# Designing a minibinder for an RbsD/FucU domain protein

A glutamate projects from a helix of the target, its negative charge set among the small alanines and the leucine of the same helical face. The target is an RbsD/FucU domain-containing protein from Salinibacterium, possibly a single domain of it, and the binder is a 65-residue miniprotein. All structures here are predictions, and every binding outcome is computed from them rather than measured.

Target sequence: MISAPIIHPPILSALAAAGHKSTIMIADAHFAAATTAGRRATVAYLNFTEGTPLTSDVLATLMQMVPFERYTSMVTPDGFHSPVSAEVEALLGSDVPHDLLEREEFYDLIRGDDLILCIVTGDTRRFANVLVTVGVNTRSTVS

Starting binder: PPPLTPAEEIEAEMERTADRLLRIAGPEAAERYLETYQPPGMSDPDYLDRHRQELLERLRAVAAQ

Backbone model:
Amino acid sequence: MISAPIIHPPILSALAAAGHKSTIMIADAHFAAATTAGRRATVAYLNFTEGTPLTSDVLATLMQMVPFERYTSMVTPDGFHSPVSAEVEALLGSDVPHDLLEREEFYDLIRGDDLILCIVTGDTRRFANVLVTVGVNTRSTVS
Amino acid sequence: PPPLTPAEEIEAEMERTADRLLRIAGPEAAERYLETYQPPGMSDPDYLDRHRQELLERLRAVAAQ
């Protein structure tokens, strides 16, 4: 077993192939990944049981391995306050740009060629989806 | 024991989520969550604010250890 935050082989393979502007969908348990995710995407099903893993659990783990420069969410109906959005914002912070898109535009990104990975979670809360965009590694390398 | 009131359910949710975020992402993420989360169906903002401050104080004490 490797010593890494993620040990899932298909997810590791997709992350290793990810580049600047590649996108990763973290999908709630309701999302129809098999019929929606773009043809280049690896689809990984982590939805073992209801509530496990949560979208924010997956995001926090990915953040240990990949820099994210922005995230995208689907707009919600008026008056719906998503607890998932609060968790995602808490993890990424106010310095990371957040785009809100209408459903059709959000789905166009998921169908698109930039999506390299779609992770289906056990998160059963409504609108528990987030699309994250891979940034550049800003850590200094000293030789 | 009796079922939780709606306010007690919100408090329990906030505490569980903050504890989870602390565990998976550290004290800065948990603090941001507690400072900004607005629960649905808020009924008593003064009561909720007191609970939020109690959780923040506890979190900050743990982070200083």

The glutamate is the target's Glu87. From the binder's first helix, Thr17 rests against it, while Arg20 forms salt bridges with both it and the target's Asp57. Further along, binder Leu21 meets target Leu91, and binder Ile24 meets target Ala60. The binder's second helix and following loop lay Arg32, Tyr33 and Tyr37 along the target from Gly93 back to Pro83.

Mutations always refer to the binder. Each variant is built on, and compared with, the best design so far, called the reference.

## The acidic patch and the surface around target Leu91

Arg20→His + Arg32→Val is predicted to bind far worse, and the binder no longer has a reliable placement. Besides its salt bridges, Arg20 hydrogen-bonds to target Ser56 and lies against Leu54. Arg32 donates hydrogen bonds to the backbone of target Ala90 and Leu91. Histidine is shorter and mostly uncharged, and valine has no side-chain donor, so either mutation could be responsible.

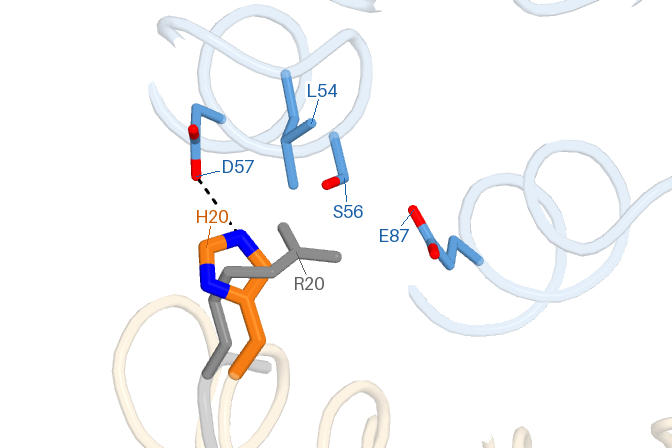
Arg20→His, with the old side chain in gray, the new one in orange, and target Leu54, Ser56, Asp57 and Glu87 in blue. Dashes in these pictures mark polar contacts in a single prediction; the description keeps to bonds found in a majority of the models.

With Leu21→Tyr, computed binding goes down sharply. Leu21 makes a hydrophobic contact with target Leu91, whereas the tyrosine variant has no dependable pose. A long, rigid ring with a polar tip probably fits poorly into a space suited to leucine.

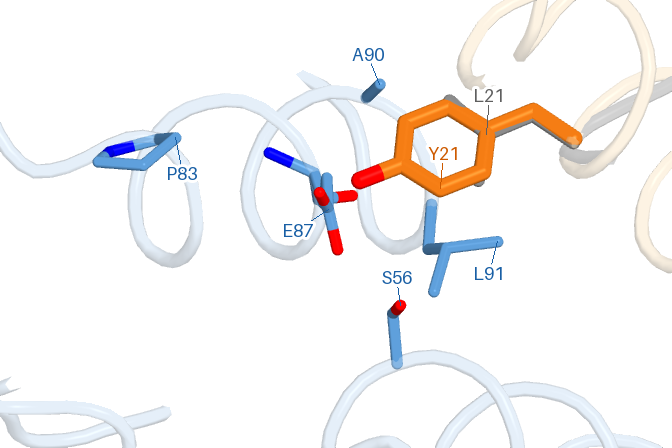
Leu21→Tyr laid onto the earlier pose, with target Ser56, Pro83, Glu87, Ala90 and Leu91.

Leu21→His + Tyr37→Phe is predicted to impair binding severely, leaving the complex uncertain. Histidine puts a polar ring in place of the partner of target Leu91. Phenylalanine retains the ring that lies on target Pro83 and Ala86, losing only the hydroxyl. The first change is chemically more drastic, but this pair cannot separate them.

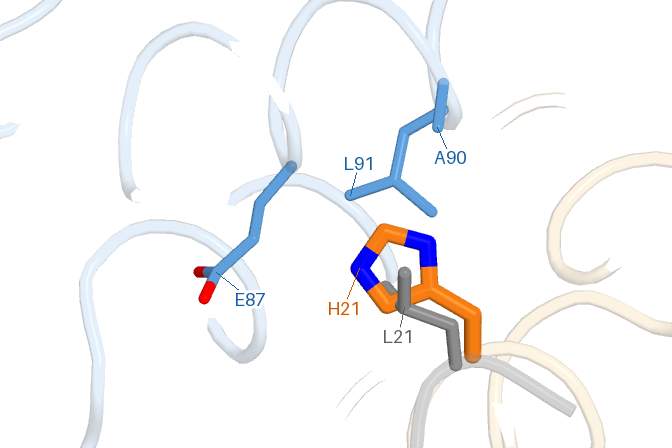
Leu21→His beside target Glu87, Ala90 and Leu91.

Computed binding also falls steeply for Arg32→Tyr + Leu48→Ala, with no clear docking position. Tyrosine lacks the flexible, multi-donor tip that arginine offers the backbone of target Ala90 and Leu91. Leu48, in the binder's third helix, has no lasting contact with the target, although shrinking it could weaken the binder's own fold.

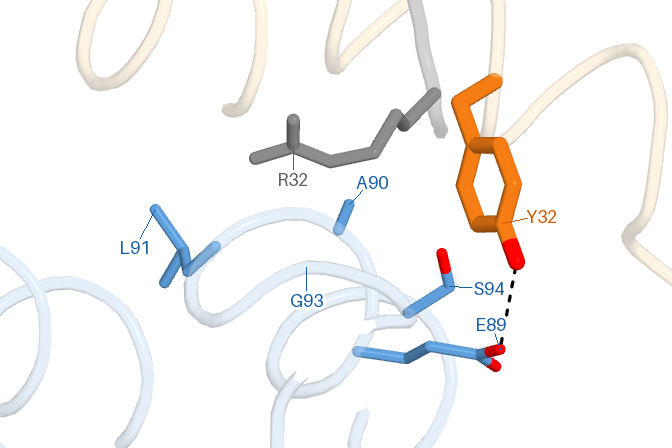
Arg32→Tyr near target Glu89, Ala90, Leu91, Gly93 and Ser94.

Leu21→Thr alone is predicted to bind much worse, again without a settled pose. Threonine is short, partly polar and less suited to a helix, and may not reach target Leu91. Since both larger and smaller replacements fare poorly, this position seems to need leucine's combination of size and hydrophobicity.

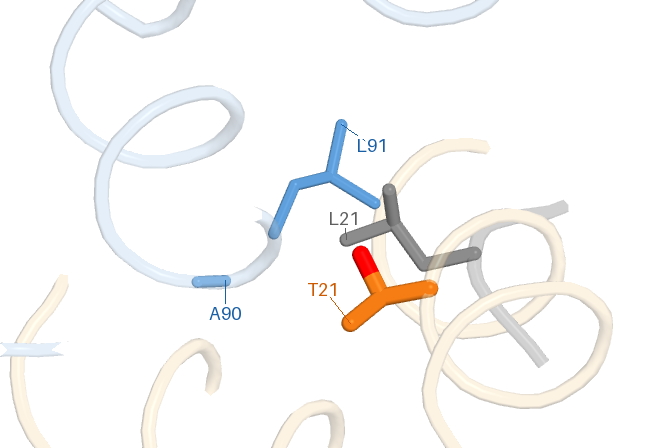
Leu21→Thr facing target Ala90 and Leu91.

## The target's helical face and the edge at His81

Thr36→Ile + Pro40→Gly is predicted to improve binding, and the pair becomes the reference. Neither original residue keeps steady contact with the target. Ile36, on the second helix, now covers target Ala86, Glu89 and Ala90, while Gly40 in the loop only grazes target His81. Burying small alanines under a hydrophobic side chain is a plausible gain, though a more flexible loop may also contribute.

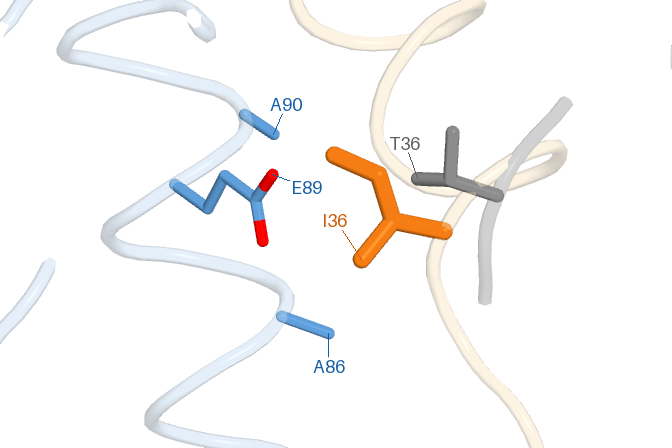
Thr36→Ile against target Ala86, Glu89 and Ala90.

Arg20→Gly + Tyr37→Gln is predicted to bind far worse, and its position on the target is unresolved. Glycine removes the whole side chain that bridges target Asp57 and Glu87, and it tends to destabilize helices. Glutamine takes away the ring over target Pro83 and Ala86. Both ends of the interface are thus altered together.

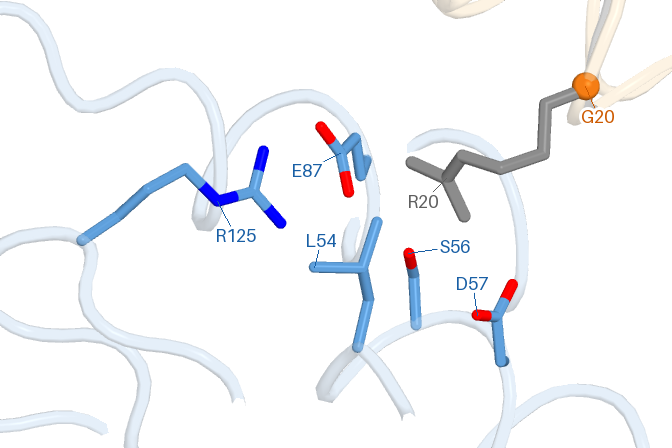
Arg20→Gly laid onto the earlier pose, with target Leu54, Ser56, Asp57, Glu87 and Arg125.

For Pro39→Lys, computed binding goes down. The loop proline only brushes target His81, and lysine finds no regular partner. The larger changes are next door: binder Tyr37 leaves target Pro83 and Ala86, and the backbone of binder Gln38 loses its hydrogen bond to His81. Binder Arg32 picks up a bond to the target's Leu91 backbone, apparently too little to compensate.

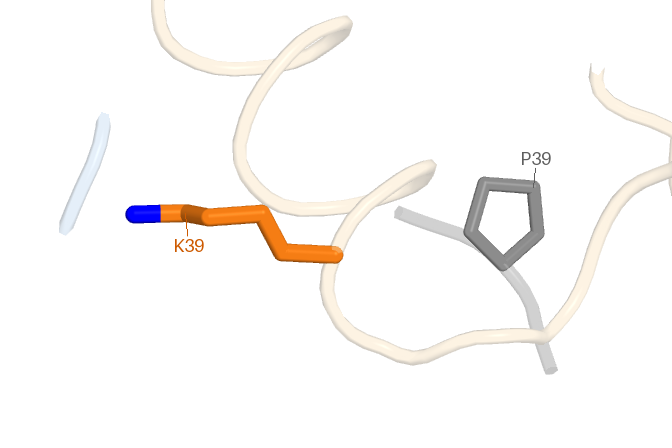
Pro39→Lys, with the old binder laid onto the new pose and no target residue close enough to draw.

## Around target Glu87 and along the binder's loop

Thr17→Ser leaves predicted binding about the same, so the reference keeps threonine. Serine turns a packing contact with target Glu87 into a hydrogen bond. Binder Glu13, Leu21 and Tyr37 gain contacts with target Pro83, Glu87 and Ser82, respectively, while binder Arg32 slips off Gly93. An extra hydrogen bond need not help, perhaps because both partners must give up water to form it.

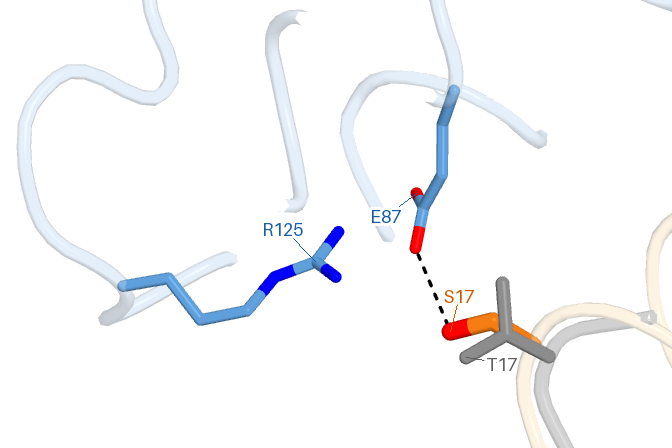
Thr17→Ser with target Glu87 and Arg125.

Pro39→Ser is predicted to impair binding greatly. Like lysine, serine loses the faint contact with target His81, and the same interactions of binder Tyr37 and Gln38 disappear. This happens despite new contacts from binder Leu21 to target Glu87 and from Arg32 to the Leu91 backbone. Two unlike replacements causing the same losses suggest that proline's constrained backbone holds its neighbours in place.

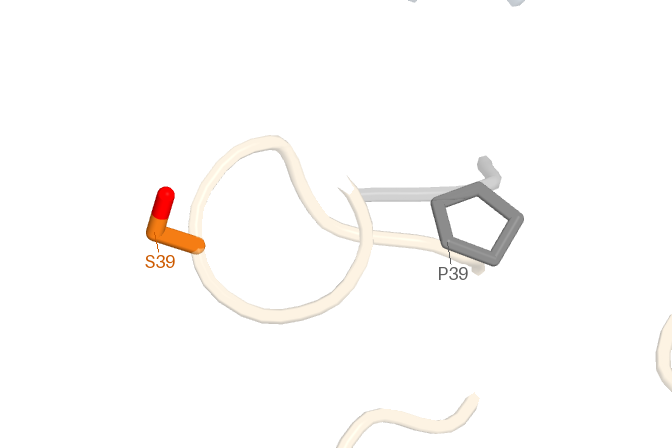
Pro39→Ser, with the old binder laid onto the new pose and no target residue within drawing range.

## The second helix and its neighbours

Arg32→Leu + Ile36→His brings computed binding down a long way. Leu32 still touches target Ala90, but loses the backbone hydrogen bond and the contact with Gly93. His36 hydrogen-bonds to target Glu89 in place of isoleucine's broad contact with Ala86, Glu89 and Ala90. Binder Gln38 also lets go of target His81. The new polar bond seems a poor exchange for these combined losses.

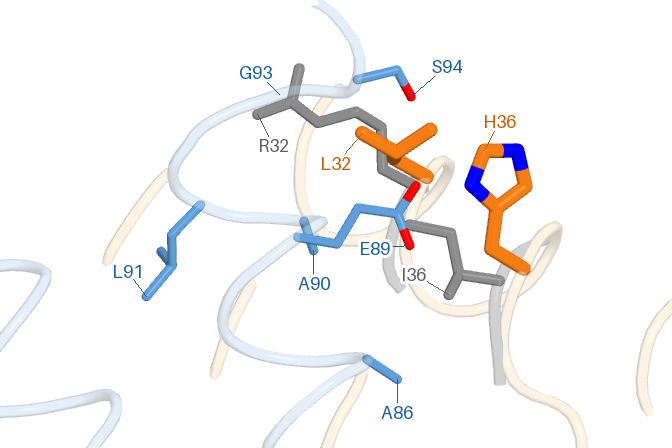
Arg32→Leu + Ile36→His along target Ala86, Glu89, Ala90, Leu91 and Gly93.

Ile24→Met + Arg32→Glu is predicted to bind much worse, with no trustworthy arrangement of the two chains. Methionine replaces a compact, branched contact on target Ala60 with a longer, floppier one. Glutamate brings negative charge where arginine donates to a backbone oxygen of target Ala90. That mismatch is a likely cause, although the methionine is not tested separately.

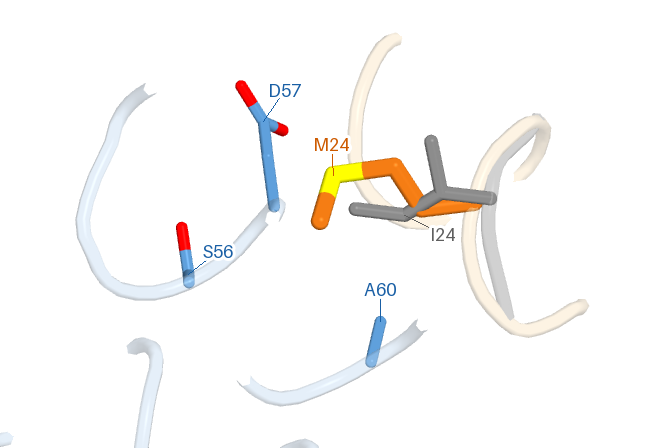
Ile24→Met laid onto the earlier pose, with target Ser56, Asp57 and Ala60.

A large drop in computed binding follows Leu21→Arg + Gly40→Ser, and the pose becomes indefinite. Arginine places a long, charged group at the hydrophobic contact with target Leu91, while serine alters a loop residue at the fringe of target His81. The result fits the other replacements of Leu21, without excluding an effect on the loop.

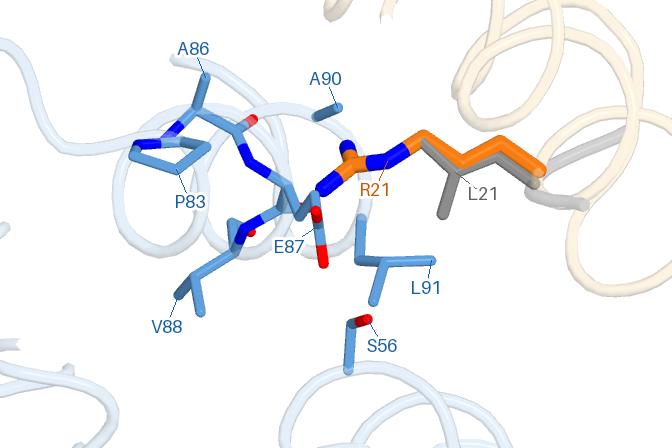
Leu21→Arg laid onto the earlier pose, with target residues including Ala86, Glu87, Ala90 and Leu91.

## The surface around target Pro83

With Tyr37→Trp, computed binding is essentially unchanged, and the reference stays. The larger ring keeps the contacts with target Pro83 and Ala86 and extends to His81 and Ser82. Binder Arg32 also bonds to the target's Leu91 backbone. There is evidently room for tryptophan, but the wider coverage brings no clear predicted benefit by itself.

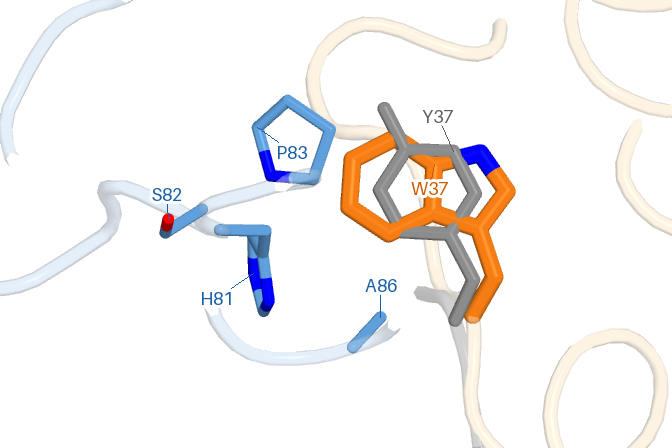
Tyr37→Trp over target His81, Ser82, Pro83 and Ala86.

Ala29→Val + Tyr37→Phe is also predicted to bind about as well as the reference, and is not kept. On the second helix, valine turns alanine's marginal contact with target Ala90 and Leu91 into real packing. Phenylalanine, meanwhile, leaves target Pro83 and only skims Ala86. A gain and a loss may cancel, or both may be small.

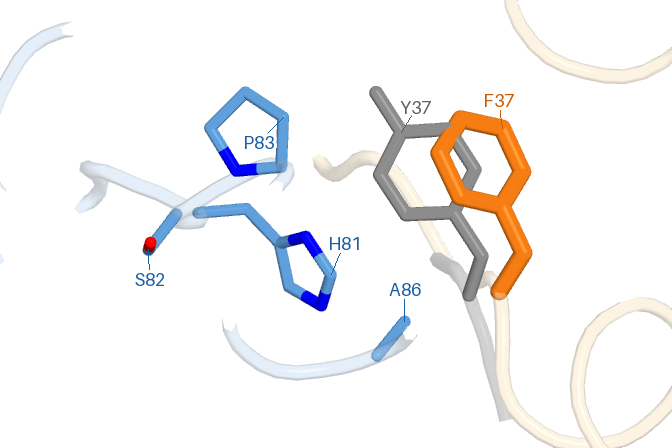
Tyr37→Phe near target His81, Ser82, Pro83 and Ala86.

Tyr33→Met + Tyr37→Arg is predicted to impair binding heavily, and no convincing complex emerges. In the reference, Tyr33 lies on target Ala86 and Glu87, and Tyr37 on Pro83 and Ala86. Exchanging both rings for flexible chains, one of them charged, probably removes a firm cover for this largely nonpolar patch.

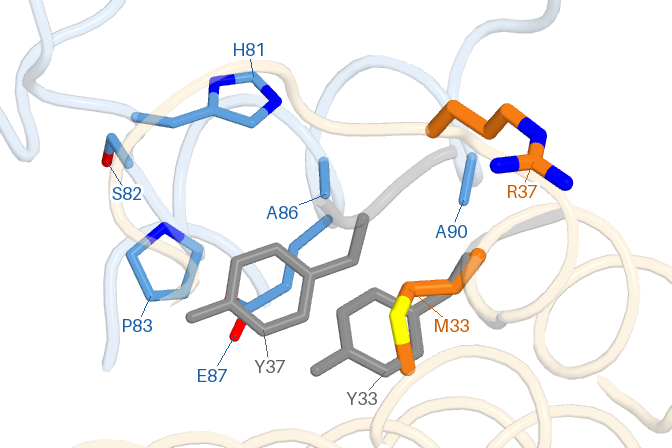
Tyr33→Met + Tyr37→Arg with target His81, Ser82, Pro83, Ala86, Glu87 and Ala90.

Tyr37→Trp + Met42→Val is predicted to bind better, and both mutations enter the reference. Tryptophan again spans target His81, Ser82, Pro83 and Ala86, and binder Arg32 again bonds to the Leu91 backbone. Because tryptophan alone is neutral, the gain appears to need Val42, by itself or in combination. Neither methionine nor valine at this loop position stays in touch with the target, so the contacts do not explain the difference.

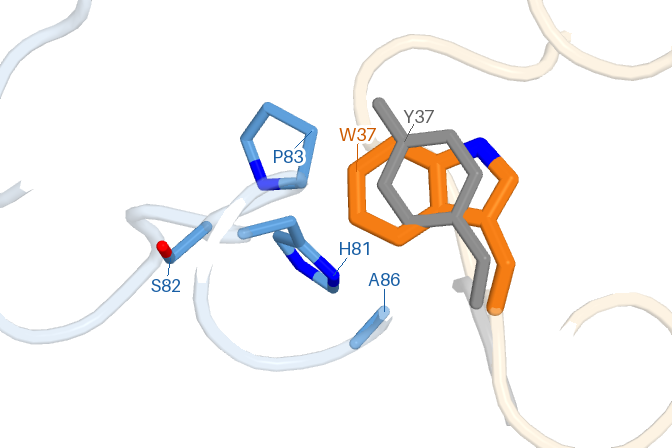
Tyr37→Trp beside target His81, Ser82, Pro83 and Ala86.

## The rim of the interface

Computed binding goes down markedly for Glu13→Ile + Ala29→Leu, which has no reliable docked position. Glu13, on the first helix, only just reaches target Pro83, and Ala29 lightly touches target Ala90 and Leu91. Leucine may be too large for a gap that accepts valine, or the loss of glutamate may disturb the binder's helix.

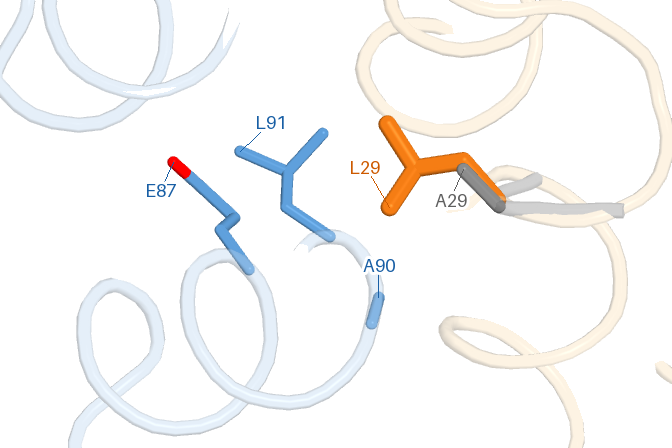
Ala29→Leu laid onto the earlier pose, with target Glu87, Ala90 and Leu91.

Ala7→Gln is predicted to improve binding and becomes the reference. The position lies early in the first helix, and neither residue makes a sustained contact with the target. The interface offers no direct explanation for this result.

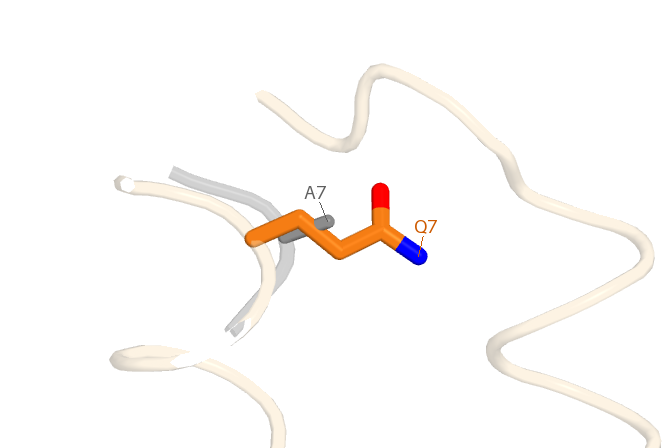
Ala7→Gln, with no target residue near enough to be shown.

## What the target asks of a binder

The best design carries Ala7→Gln + Thr36→Ile + Tyr37→Trp + Pro40→Gly + Met42→Val. It has a confidently modelled interface and is predicted to bind far better than the starting design.

Final binder: PPPLTPQEEIEAEMERTADRLLRIAGPEAAERYLEIWQPGGVSDPDYLDRHRQELLERLRAVAAQ

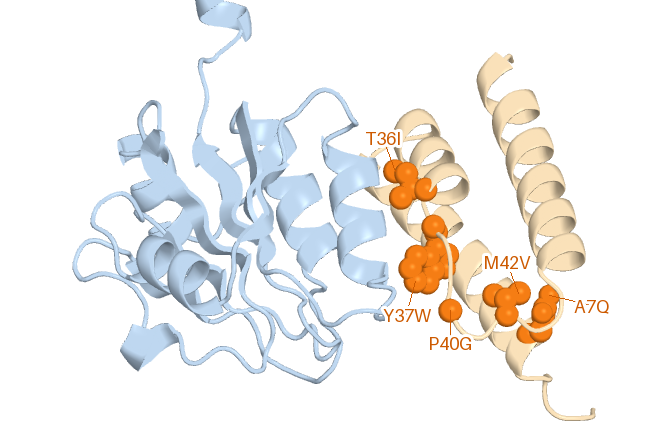
The whole final complex, with the target in pale blue, the binder in pale orange, and side chains that differ from the start as orange spheres.

The predictions favor a hydrophobic centre flanked by arginines. Binder Leu21 fits target Leu91, with Ile24 nearby on Ala60. Binder Arg20 pairs with target Asp57 and Glu87, and Arg32 reaches the backbone of Ala90 and Leu91. Every variant lacking either arginine is predicted to bind far worse, though each also carries another mutation.

Along the target's Pro83-to-Ala90 face, the predictions favor hydrophobic cover from binder Tyr33, Ile36 and an aromatic residue at 37, with Pro39 apparently shaping the loop. Threonine or serine serves at binder position 17. Gln7, Gly40 and Val42 accompany computed gains that their contacts do little to explain.

The changes to avoid, according to these predictions, are polar, charged or aromatic replacements for Leu21, loss of Pro39, removal of either arginine, and loss of both rings at 33 and 37.